An isoleucine on a loop, just ahead of an exposed strand edge, marks this site on a bacterial MazF family transcriptional regulator. The starting design, a 69-residue minibinder, rests its helix against that isoleucine and pairs its third strand with the edge. All structures and binding outcomes here are computed predictions, not measurements.

Target sequence: MMMKENYATSFRSLQKVSSQNFGIPRRTKCGMSIYRQRDIVLVPFPFSDLSIQKVRPVLILSNDAYNQQSSDIVVCGLTTNLRPAPYSIIVDVADVEQPGTLRHKSRIKVDTIASLEQSIIVKQIARLKLSVFRKIVTKIGDLVKTP

Starting binder: MIRYSQEASERDRRIAERAAREIEREYGVSLSDITVVDVDHLEKEGLPYVVFHFRFGGMSAYYIHRLDQ

Structure prediction before any mutation:
């Protein structure tokens, strides 16, 4: 709850540094959001105040209808810290459709869910295969299930 | 000195070195163990940026810088 409001406010303060179409018209074509469920995208790290800023990968969880109707997206984080943890999934090159610069193992932290303004997205770096994303959906169900 | 897996301009190398010092400080790694594996120039709202992807050990970090600053 608090993360949603504070997170969005923090990212807005960084928006001036990284809010632009990335050489490919991504948001203005056809009036539709270009960010889709299962995209792995880079977003600013909220506590960087240096002229060079750390950005980090996140996985888009929200479905395409939501992304087209909202200024926000719902995401969860990725890390290269592969230490096993509950509510996470380790993914490798074979698990992504576009393995560009994401050509290494990562751990998807399903429990680090946040809502972010779409305008802060720097670029897409990969997209998780559907079969793997279904495992993410199962983990979300496990995370929020009632006794 | 940090390593590069692709060609990078002198300007990009200077910027990458600043980010690498942040990585050295944060993760306790030597600069010689840090590799720039991608340098991507892009525009956002008409402003030029560069995005770096670093690898060091089994880890990654990404940094962005606005080129007209």
């Amino acid at each position: 709850m608090m993360m949603k409001e504070n997170y969005a406010t923090s990212f807005r303060s960084l928006q001036k540094v990284s809010s632009q179409n990335f050489g490919i018209p991504r948001r203005t074509k056809c009036g539709m959001s270009i960010y889709r469920q299962r995209d792995i995208v880079l977003v600013p790290f909220p506590f960087s105040d240096l002229s060079i800023q750390k950005v980090r990968p996140v996985l888009i969880l929200s479905n395409d209808a939501y992304n087209q109707q909202s200024s926000d997206i719902v995401v969860c984080g990725l890390t290269t810290n592969l230490r096993p943890a509950p509510y996470s999934i380790i993914v490798d090159v074979a698990d992504v459709e576009q393995p560009g610069t994401l050509r290494h193992k990562s751990r998807i932290k399903v429990d680090t869910i946040a809502s972010l303004e779409q305008s802060i997205i720097v670029k897409q770096i990969a997209r998780l295969k559907l079969s793997v994303f279904r495992k993410i959906v199962t983990k979300i169900g496990d995370l929020v299930k009632t006794p | 000195m940090i390593r590069y897996s692709q060609e990078a301009s002198e300007r990009d190398r200077r910027i990458a070195e600043r980010a690498a010092r942040e990585i050295e400080r944060e993760y306790g790694v030597s600069l010689s163990d840090i590799t720039v594996v991608d340098v991507d120039h892009l525009e956002k709202e008409g402003l030029p940026y560069v995005v770096f992807h670093f690898r060091f050990g089994g880890m990654s970090a990404y940094y962005i810088h606005r080129l007209d600053q």

## Helix and loop

What does p.Ala19Val + p.Glu45Arg do to the starting design? Predicted affinity is lower. The binder's helix residue Ala19 meets target Ile52, while its loop residue Glu45 has no lasting partner. The variant cannot be placed reliably, leaving the cause unclear.

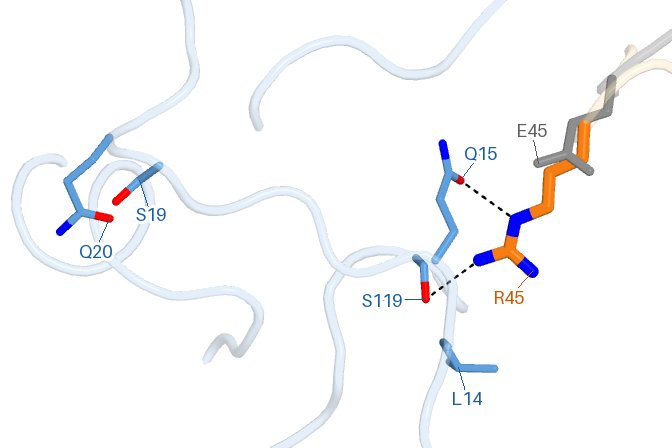
The change p.Glu45Arg near target Gln20 and Ser119, with the old side chain gray, the new orange and the target blue. These views use one predicted model apiece and draw its polar contacts as dashes; the text follows the consensus of the predictions, so the two can differ.

## A lysine and a tyrosine

How does p.Lys44Glu + p.Tyr62Ile fare? It is far less likely to bind, by the model, and finds no dependable pose. In the parent, first-strand Lys44 hydrogen-bonds to the backbone of target Ser119 and Ile121, and third-strand Tyr62 covers target Leu42, Val55, Pro57 and Ile125. Glutamate cannot donate those bonds and isoleucine covers less, so either could be responsible.

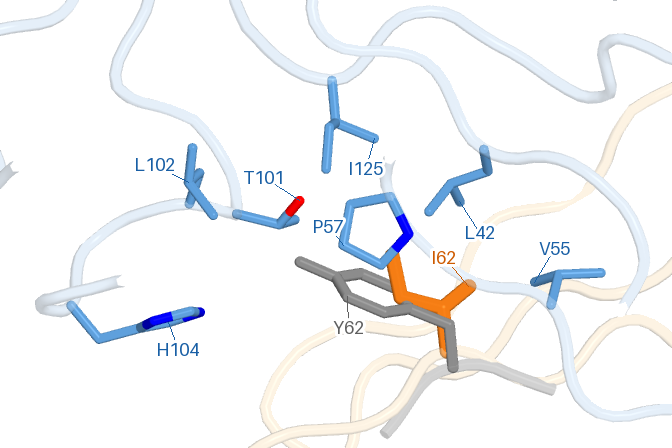
The change p.Tyr62Ile, laid onto the parent's pose, by target Leu42, Val55 and Pro57.

## First-strand neighbors

What follows from p.Leu42Arg + p.Glu43His? Predicted affinity drops, and the placement becomes uncertain. Binder Leu42 grazes target Lys123 in the parent, and Glu43 has no regular contact. Arginine may repel that lysine.

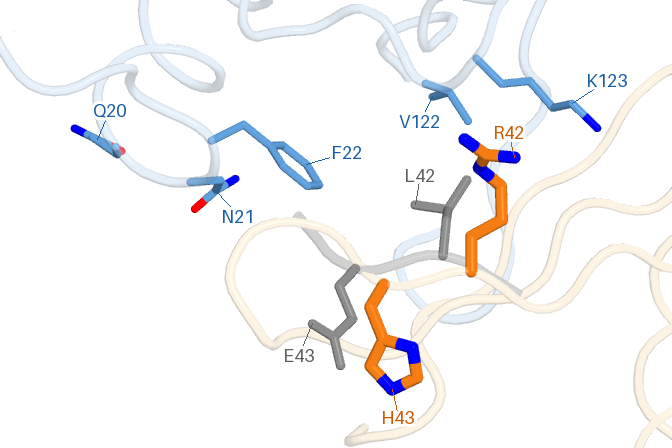
The changes p.Leu42Arg + p.Glu43His near target Val122 and Lys123.

## Shorter side chains

Does p.Glu45Asp + p.Ile64Val make a difference? Predicted affinity is higher, and this variant becomes the parent. In the binder's loop, Asp45 gains contact with target Pro25. Third-strand Val64 keeps the backbone bond to target Gln53 and still meets Val55 and Val122. Shorter side chains may seat better, but neither change is tested alone.

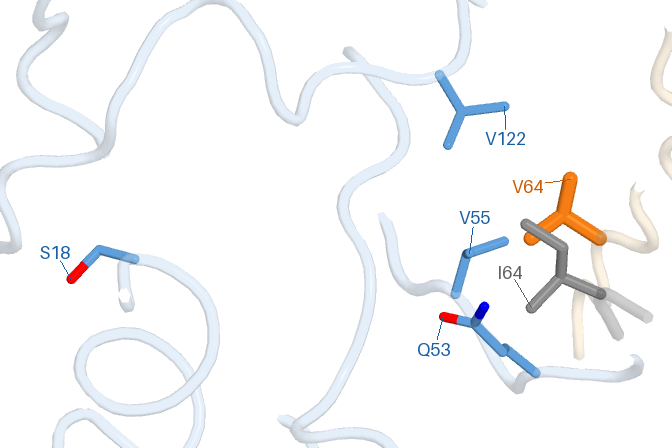
The change p.Ile64Val beside target Gln53, Val55 and Val122.

## First-strand charges

What about p.Asp40Leu + p.Lys44Arg? Binding is much less likely, by the model, with no trustworthy pose. Leucine cannot replace binder Asp40's salt bridge to target Lys123, and arginine may fit poorly where Lys44 bonds to the target backbone.

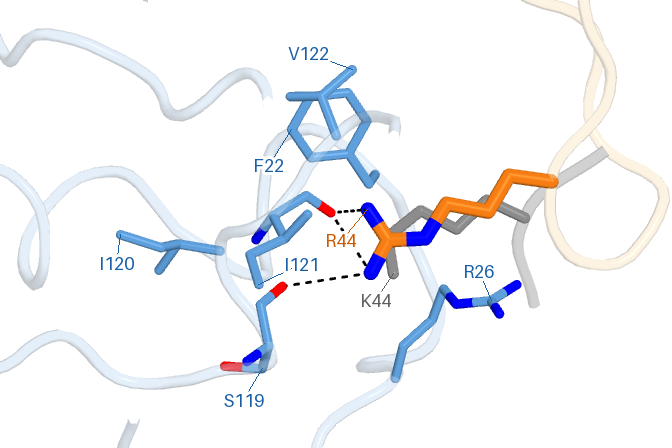
The change p.Lys44Arg near target Ser119 and Ile121.

## A leucine and a methionine

Where does p.Leu42Ile + p.Met59Arg lead? Predicted affinity rises, and both changes carry forward. The binder's first-strand residue 42 moves from target Lys123 to Val122, a plausible hydrophobic match. Its third-strand residue 59 leaves target Met3 and only brushes Thr80, which explains little.

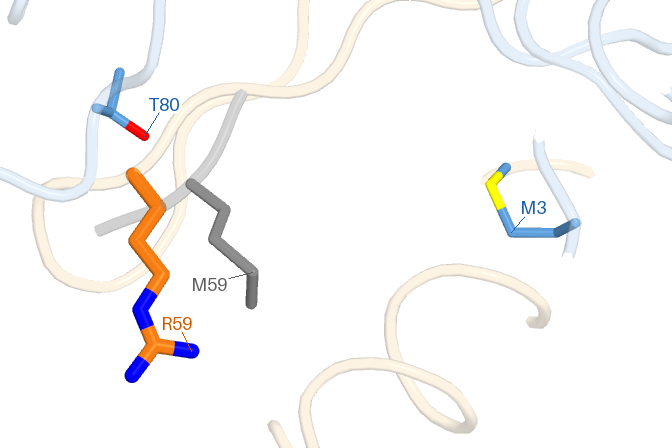
The change p.Met59Arg with target Met3 and Thr80.

## Along the helix

How does p.Arg18Gln + p.Ala19Phe + p.Glu26Met compare? It is less likely to bind, by the model. The helix loses Arg18's hydrogen bond to target Ser51 and Glu26's salt bridge to target Lys54. The pose shifts, with binder Phe19 meeting target Gln53 instead of Ile52, perhaps because the ring needs more room.

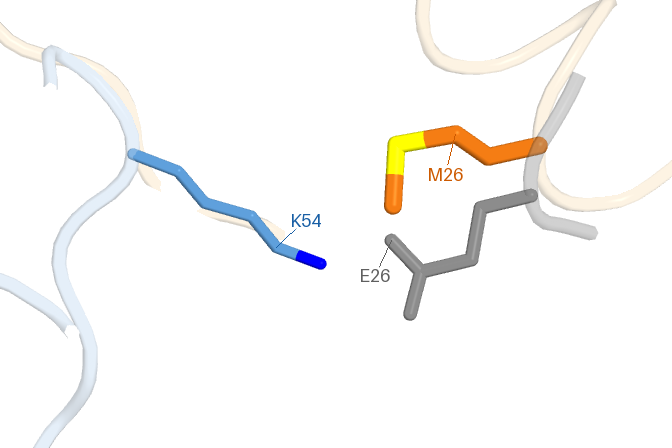
The change p.Glu26Met opposite target Lys54.

## Two histidines

What comes of p.His53Leu + p.His65Glu? Predicted affinity falls. On the binder's second strand, residue 53 trades a hydrogen bond with target Thr101 for contact with Arg103 and His104. On its third, Glu65 still meets target Ile52 but lacks histidine's bond to the Ser51 backbone. Either lost bond could matter.

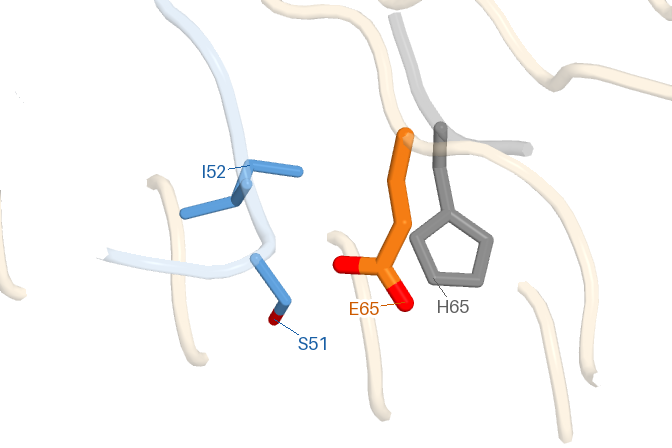
The change p.His65Glu beside target Ser51 and Ile52.

## Along the third strand

And p.Tyr63Asn + p.Arg66Leu? Predicted affinity is far lower. Binder Tyr63 lies across target Ile52, Gln53 and Lys54, whereas asparagine only skims the strand, and the pose moves. Binder residue 66 loses just a faint touch on target Ser51, so the missing ring seems the likelier cause.

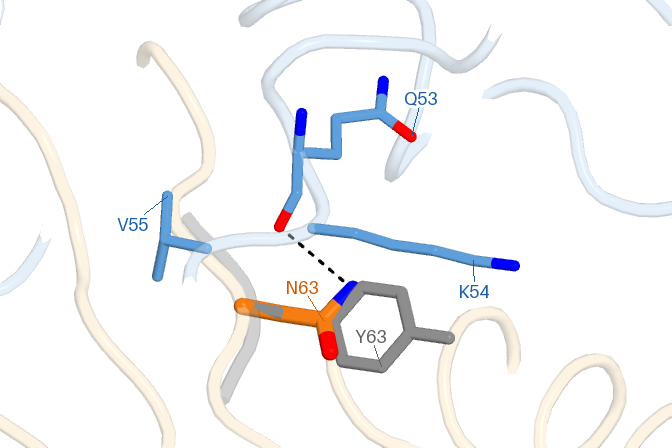
The change p.Tyr63Asn by target Gln53, Lys54 and Val55, with the parent laid onto the new pose.

## Small additions

Does p.Val37Ile + p.Ala61Ser alter anything? Predicted affinity is about the same, and the parent stays. The binder's first-strand Ile37 gains contact with target Arg103, while third-strand residue 61 still grazes target Lys54. Contacts lost at target Thr101 may offset the gain.

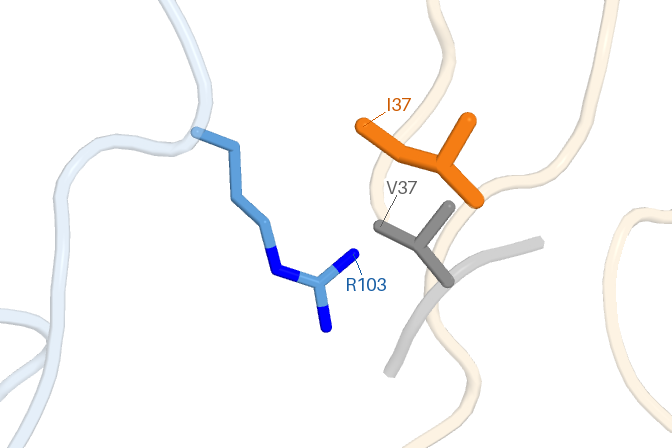
The change p.Val37Ile next to target Arg103.

## Two new rings

What happens with p.Asp45Tyr + p.Arg59Tyr? By the model, binding is less likely. Binder residue 45, unengaged in this parent, now brushes target Phe22 and Ser119, and Tyr59 meets target Met3. Binder Lys44 loses its bond to Ser119, possibly disturbed by the neighboring ring.

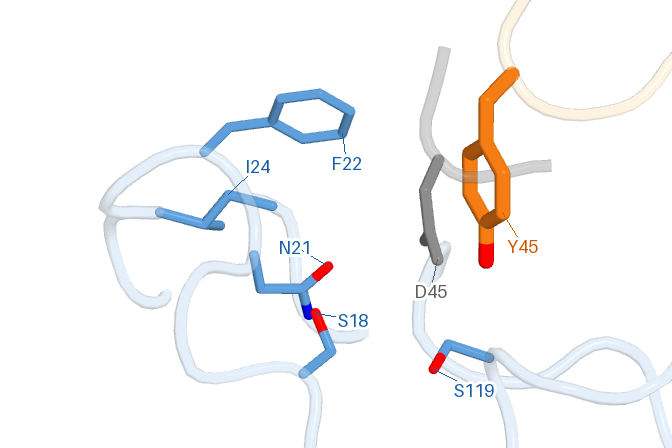
The change p.Asp45Tyr near target Phe22 and Ser119.

## Positions 42, 45 and 60

How does p.Ile42Phe + p.Asp45Gly + p.Ser60Asp do? Its predicted affinity is lower. Binder Phe42 spans target Val122 and Lys123, and Gly45 grazes target Gly23. Third-strand Asp60 touches target His104 without serine's hydrogen bond. That loss, or binder Lys44's reduced contact with target Ile121, may outweigh the additions.

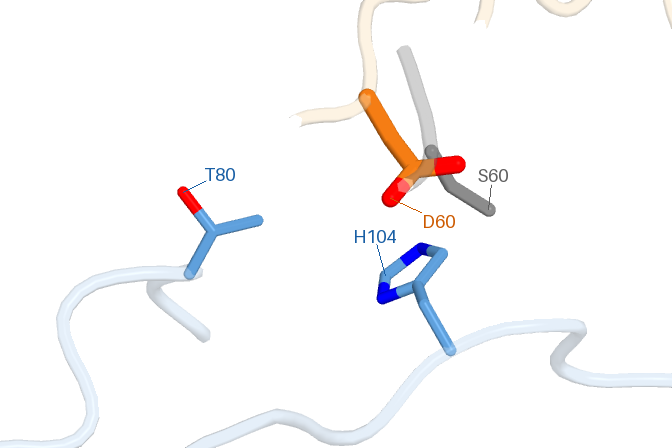
The change p.Ser60Asp by target Thr80 and His104.

## Across the sheet

What does p.Val37Ile + p.His53Glu + p.Arg55Ser bring? This variant is more likely to bind, by the model, and becomes the parent. In a shifted pose, binder Ile37 meets target Arg103, and binder Glu53 and Asp38 form salt bridges with it in place of contacts with Thr101. Second-strand Ser55 hydrogen-bonds to target His104, which arginine simply leaned against. A more negative sheet plausibly suits Arg103.

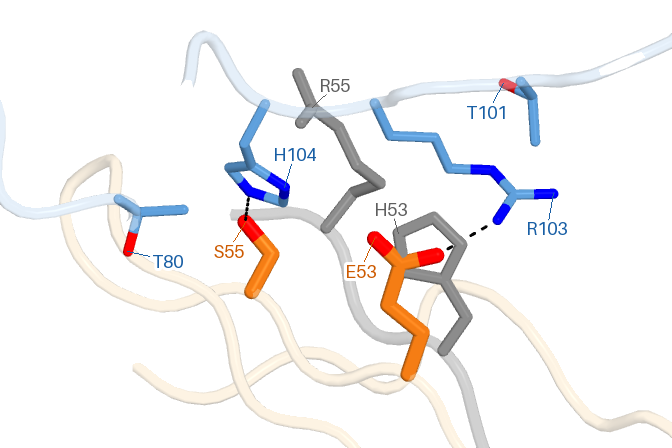
The changes p.His53Glu + p.Arg55Ser near target Thr101, Arg103 and His104.

## Earlier residues revisited

What if p.Asp45Glu + p.Ser55Arg restores two starting residues? Predicted affinity falls steeply. Binder residue 45 has no stable partner either way. Arg55 lacks serine's bond to target His104, the pose shifts, and binder Glu53 no longer rests against target Arg103. The added bulk and positive charge may unsettle this patch.

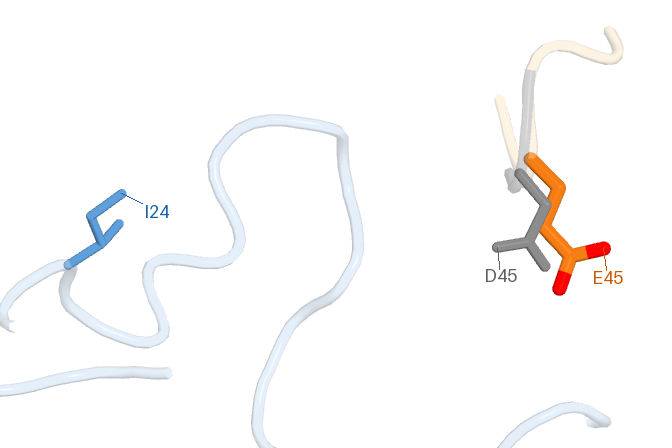
The change p.Asp45Glu near target Ile24.

## One larger, one smaller

Does p.Tyr62Trp + p.His65Ser move the prediction? The variant is about as likely to bind, by the model, and is not kept. Binder Trp62 holds tyrosine's contacts and adds target Ile125, while Ser65 still hydrogen-bonds to target Ser51. Both seem adequate substitutes, although binder Glu53 loses its salt bridge.

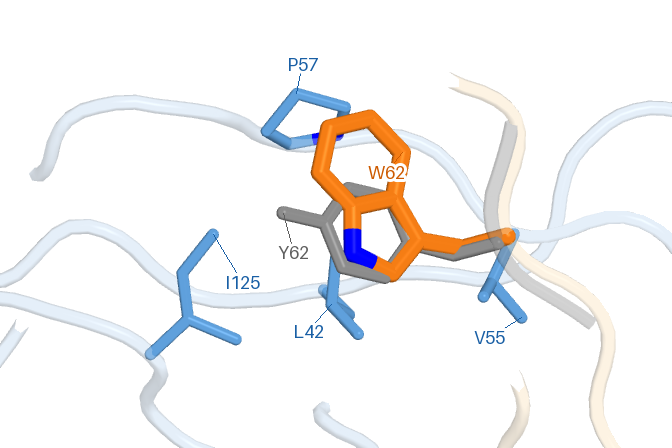
The change p.Tyr62Trp against target Leu42, Val55, Pro57 and Ile125.

## A helical turn apart

What is the effect of p.Arg18Glu + p.Glu22Met? Predicted affinity is higher, making this the parent. Binder residue 18 gives up its bond to target Ser51, and residue 22 leaves target Leu50. Both now join binder Ile15 around target Ile52, suggesting that their carbon chains bury it more fully.

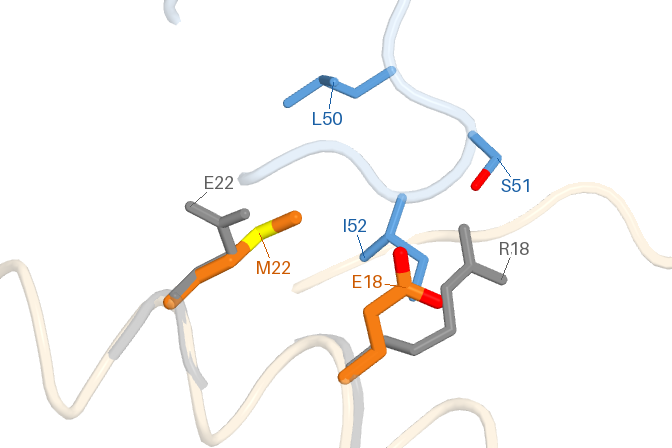
The changes p.Arg18Glu + p.Glu22Met by target Leu50, Ser51 and Ile52.

## Helix and third strand

How about p.Glu26Trp + p.Arg59Ser + p.Tyr63Leu? The model makes binding far less likely. Binder Trp26 touches target Lys54 without a salt bridge, and Leu63 no longer reaches that lysine. Binder Ser59 loses the hydrogen bonds Arg59 makes in this parent to target Thr80 and His104. All three losses may contribute.

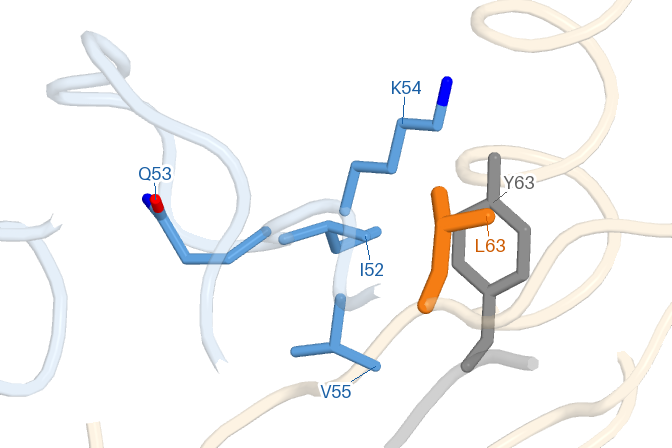
The change p.Tyr63Leu along target Ile52, Gln53 and Lys54.

## A tyrosine in, a tyrosine out

What results from p.Asp38Tyr + p.Tyr62Val? Predicted affinity is much lower. The binder's first-strand Tyr38 touches target Arg103 but cannot pair with its charge. Val62 keeps the backbone pairing with target Val55 yet appears too short to reach target Leu42 and Pro57.

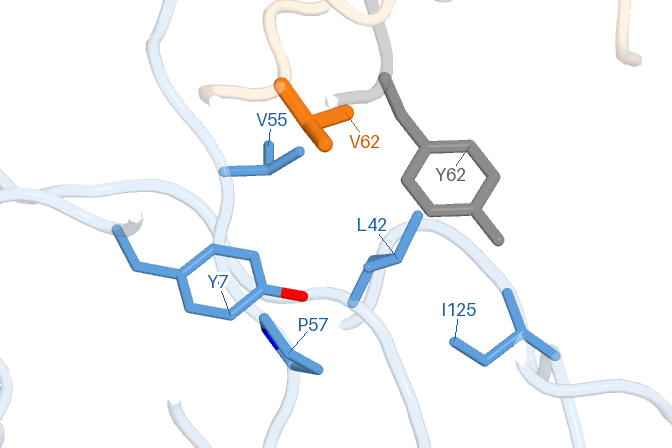
The change p.Tyr62Val facing target Leu42, Val55 and Pro57.

## A second-strand pair

How does p.Glu53Leu + p.Ser55Arg turn out? It is less likely to bind, by the model. Binder Leu53 meets target Arg103 and His104 without a salt bridge, and residue 55 bonds to the Arg103 backbone instead of His104. Poorer charge matching is a plausible cause.

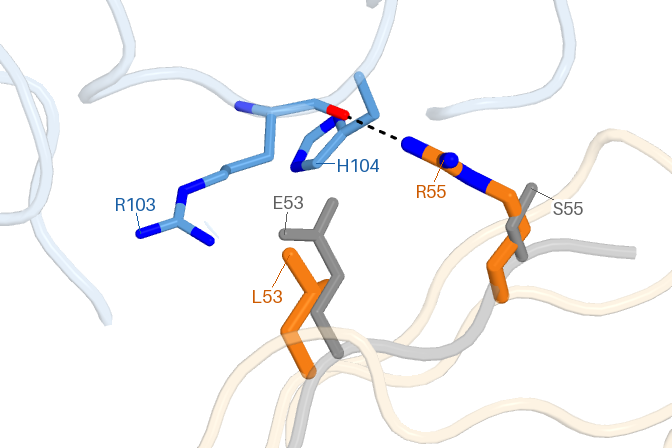
The changes p.Glu53Leu + p.Ser55Arg beside target Arg103 and His104.

## What the target wants

The best design overall is the parent formed by p.Arg18Glu + p.Glu22Met, with far higher predicted affinity than the start. It also carries p.Val37Ile + p.Leu42Ile + p.Glu45Asp + p.His53Glu + p.Arg55Ser + p.Met59Arg + p.Ile64Val.

Final binder: MIRYSQEASERDRRIAEEAARMIEREYGVSLSDITVIDVDHIEKDGLPYVVFEFSFGGRSAYYVHRLDQ

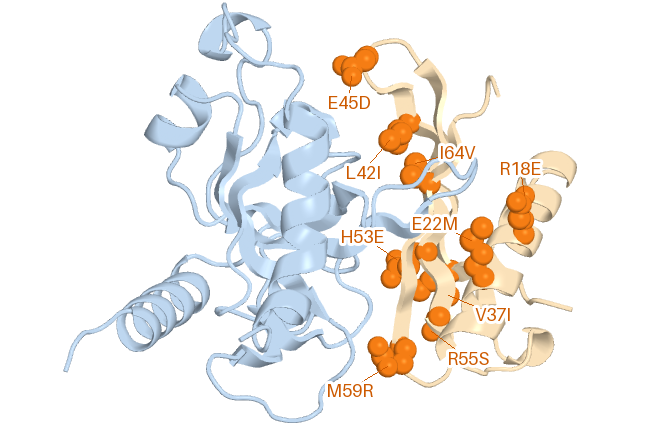
The final complex, with the target pale blue, the binder pale orange and side chains that differ from the start as orange spheres.

The predictions favor a binder strand paired with target Gln53 and Val55, carrying aromatic rings at 62 and 63, valine at 64 and a hydrogen-bond donor at 65. They also favor a helix that surrounds target Ile52 with positions 15, 18, 19 and 22. Around this core, acids answer the target's positive charges: binder Glu26 for Lys54, Asp40 for Lys123, and Asp38 and Glu53 for Arg103. Binder Lys44, Ser55 and Arg59 add hydrogen bonds.

Because changes always come in groups, preferences at single positions are inferences. With that caution, the predictions favor avoiding smaller, nonaromatic side chains at binder 62 and 63, hydrophobic replacements for those acids, substitution of Lys44, and a return to arginine at 55.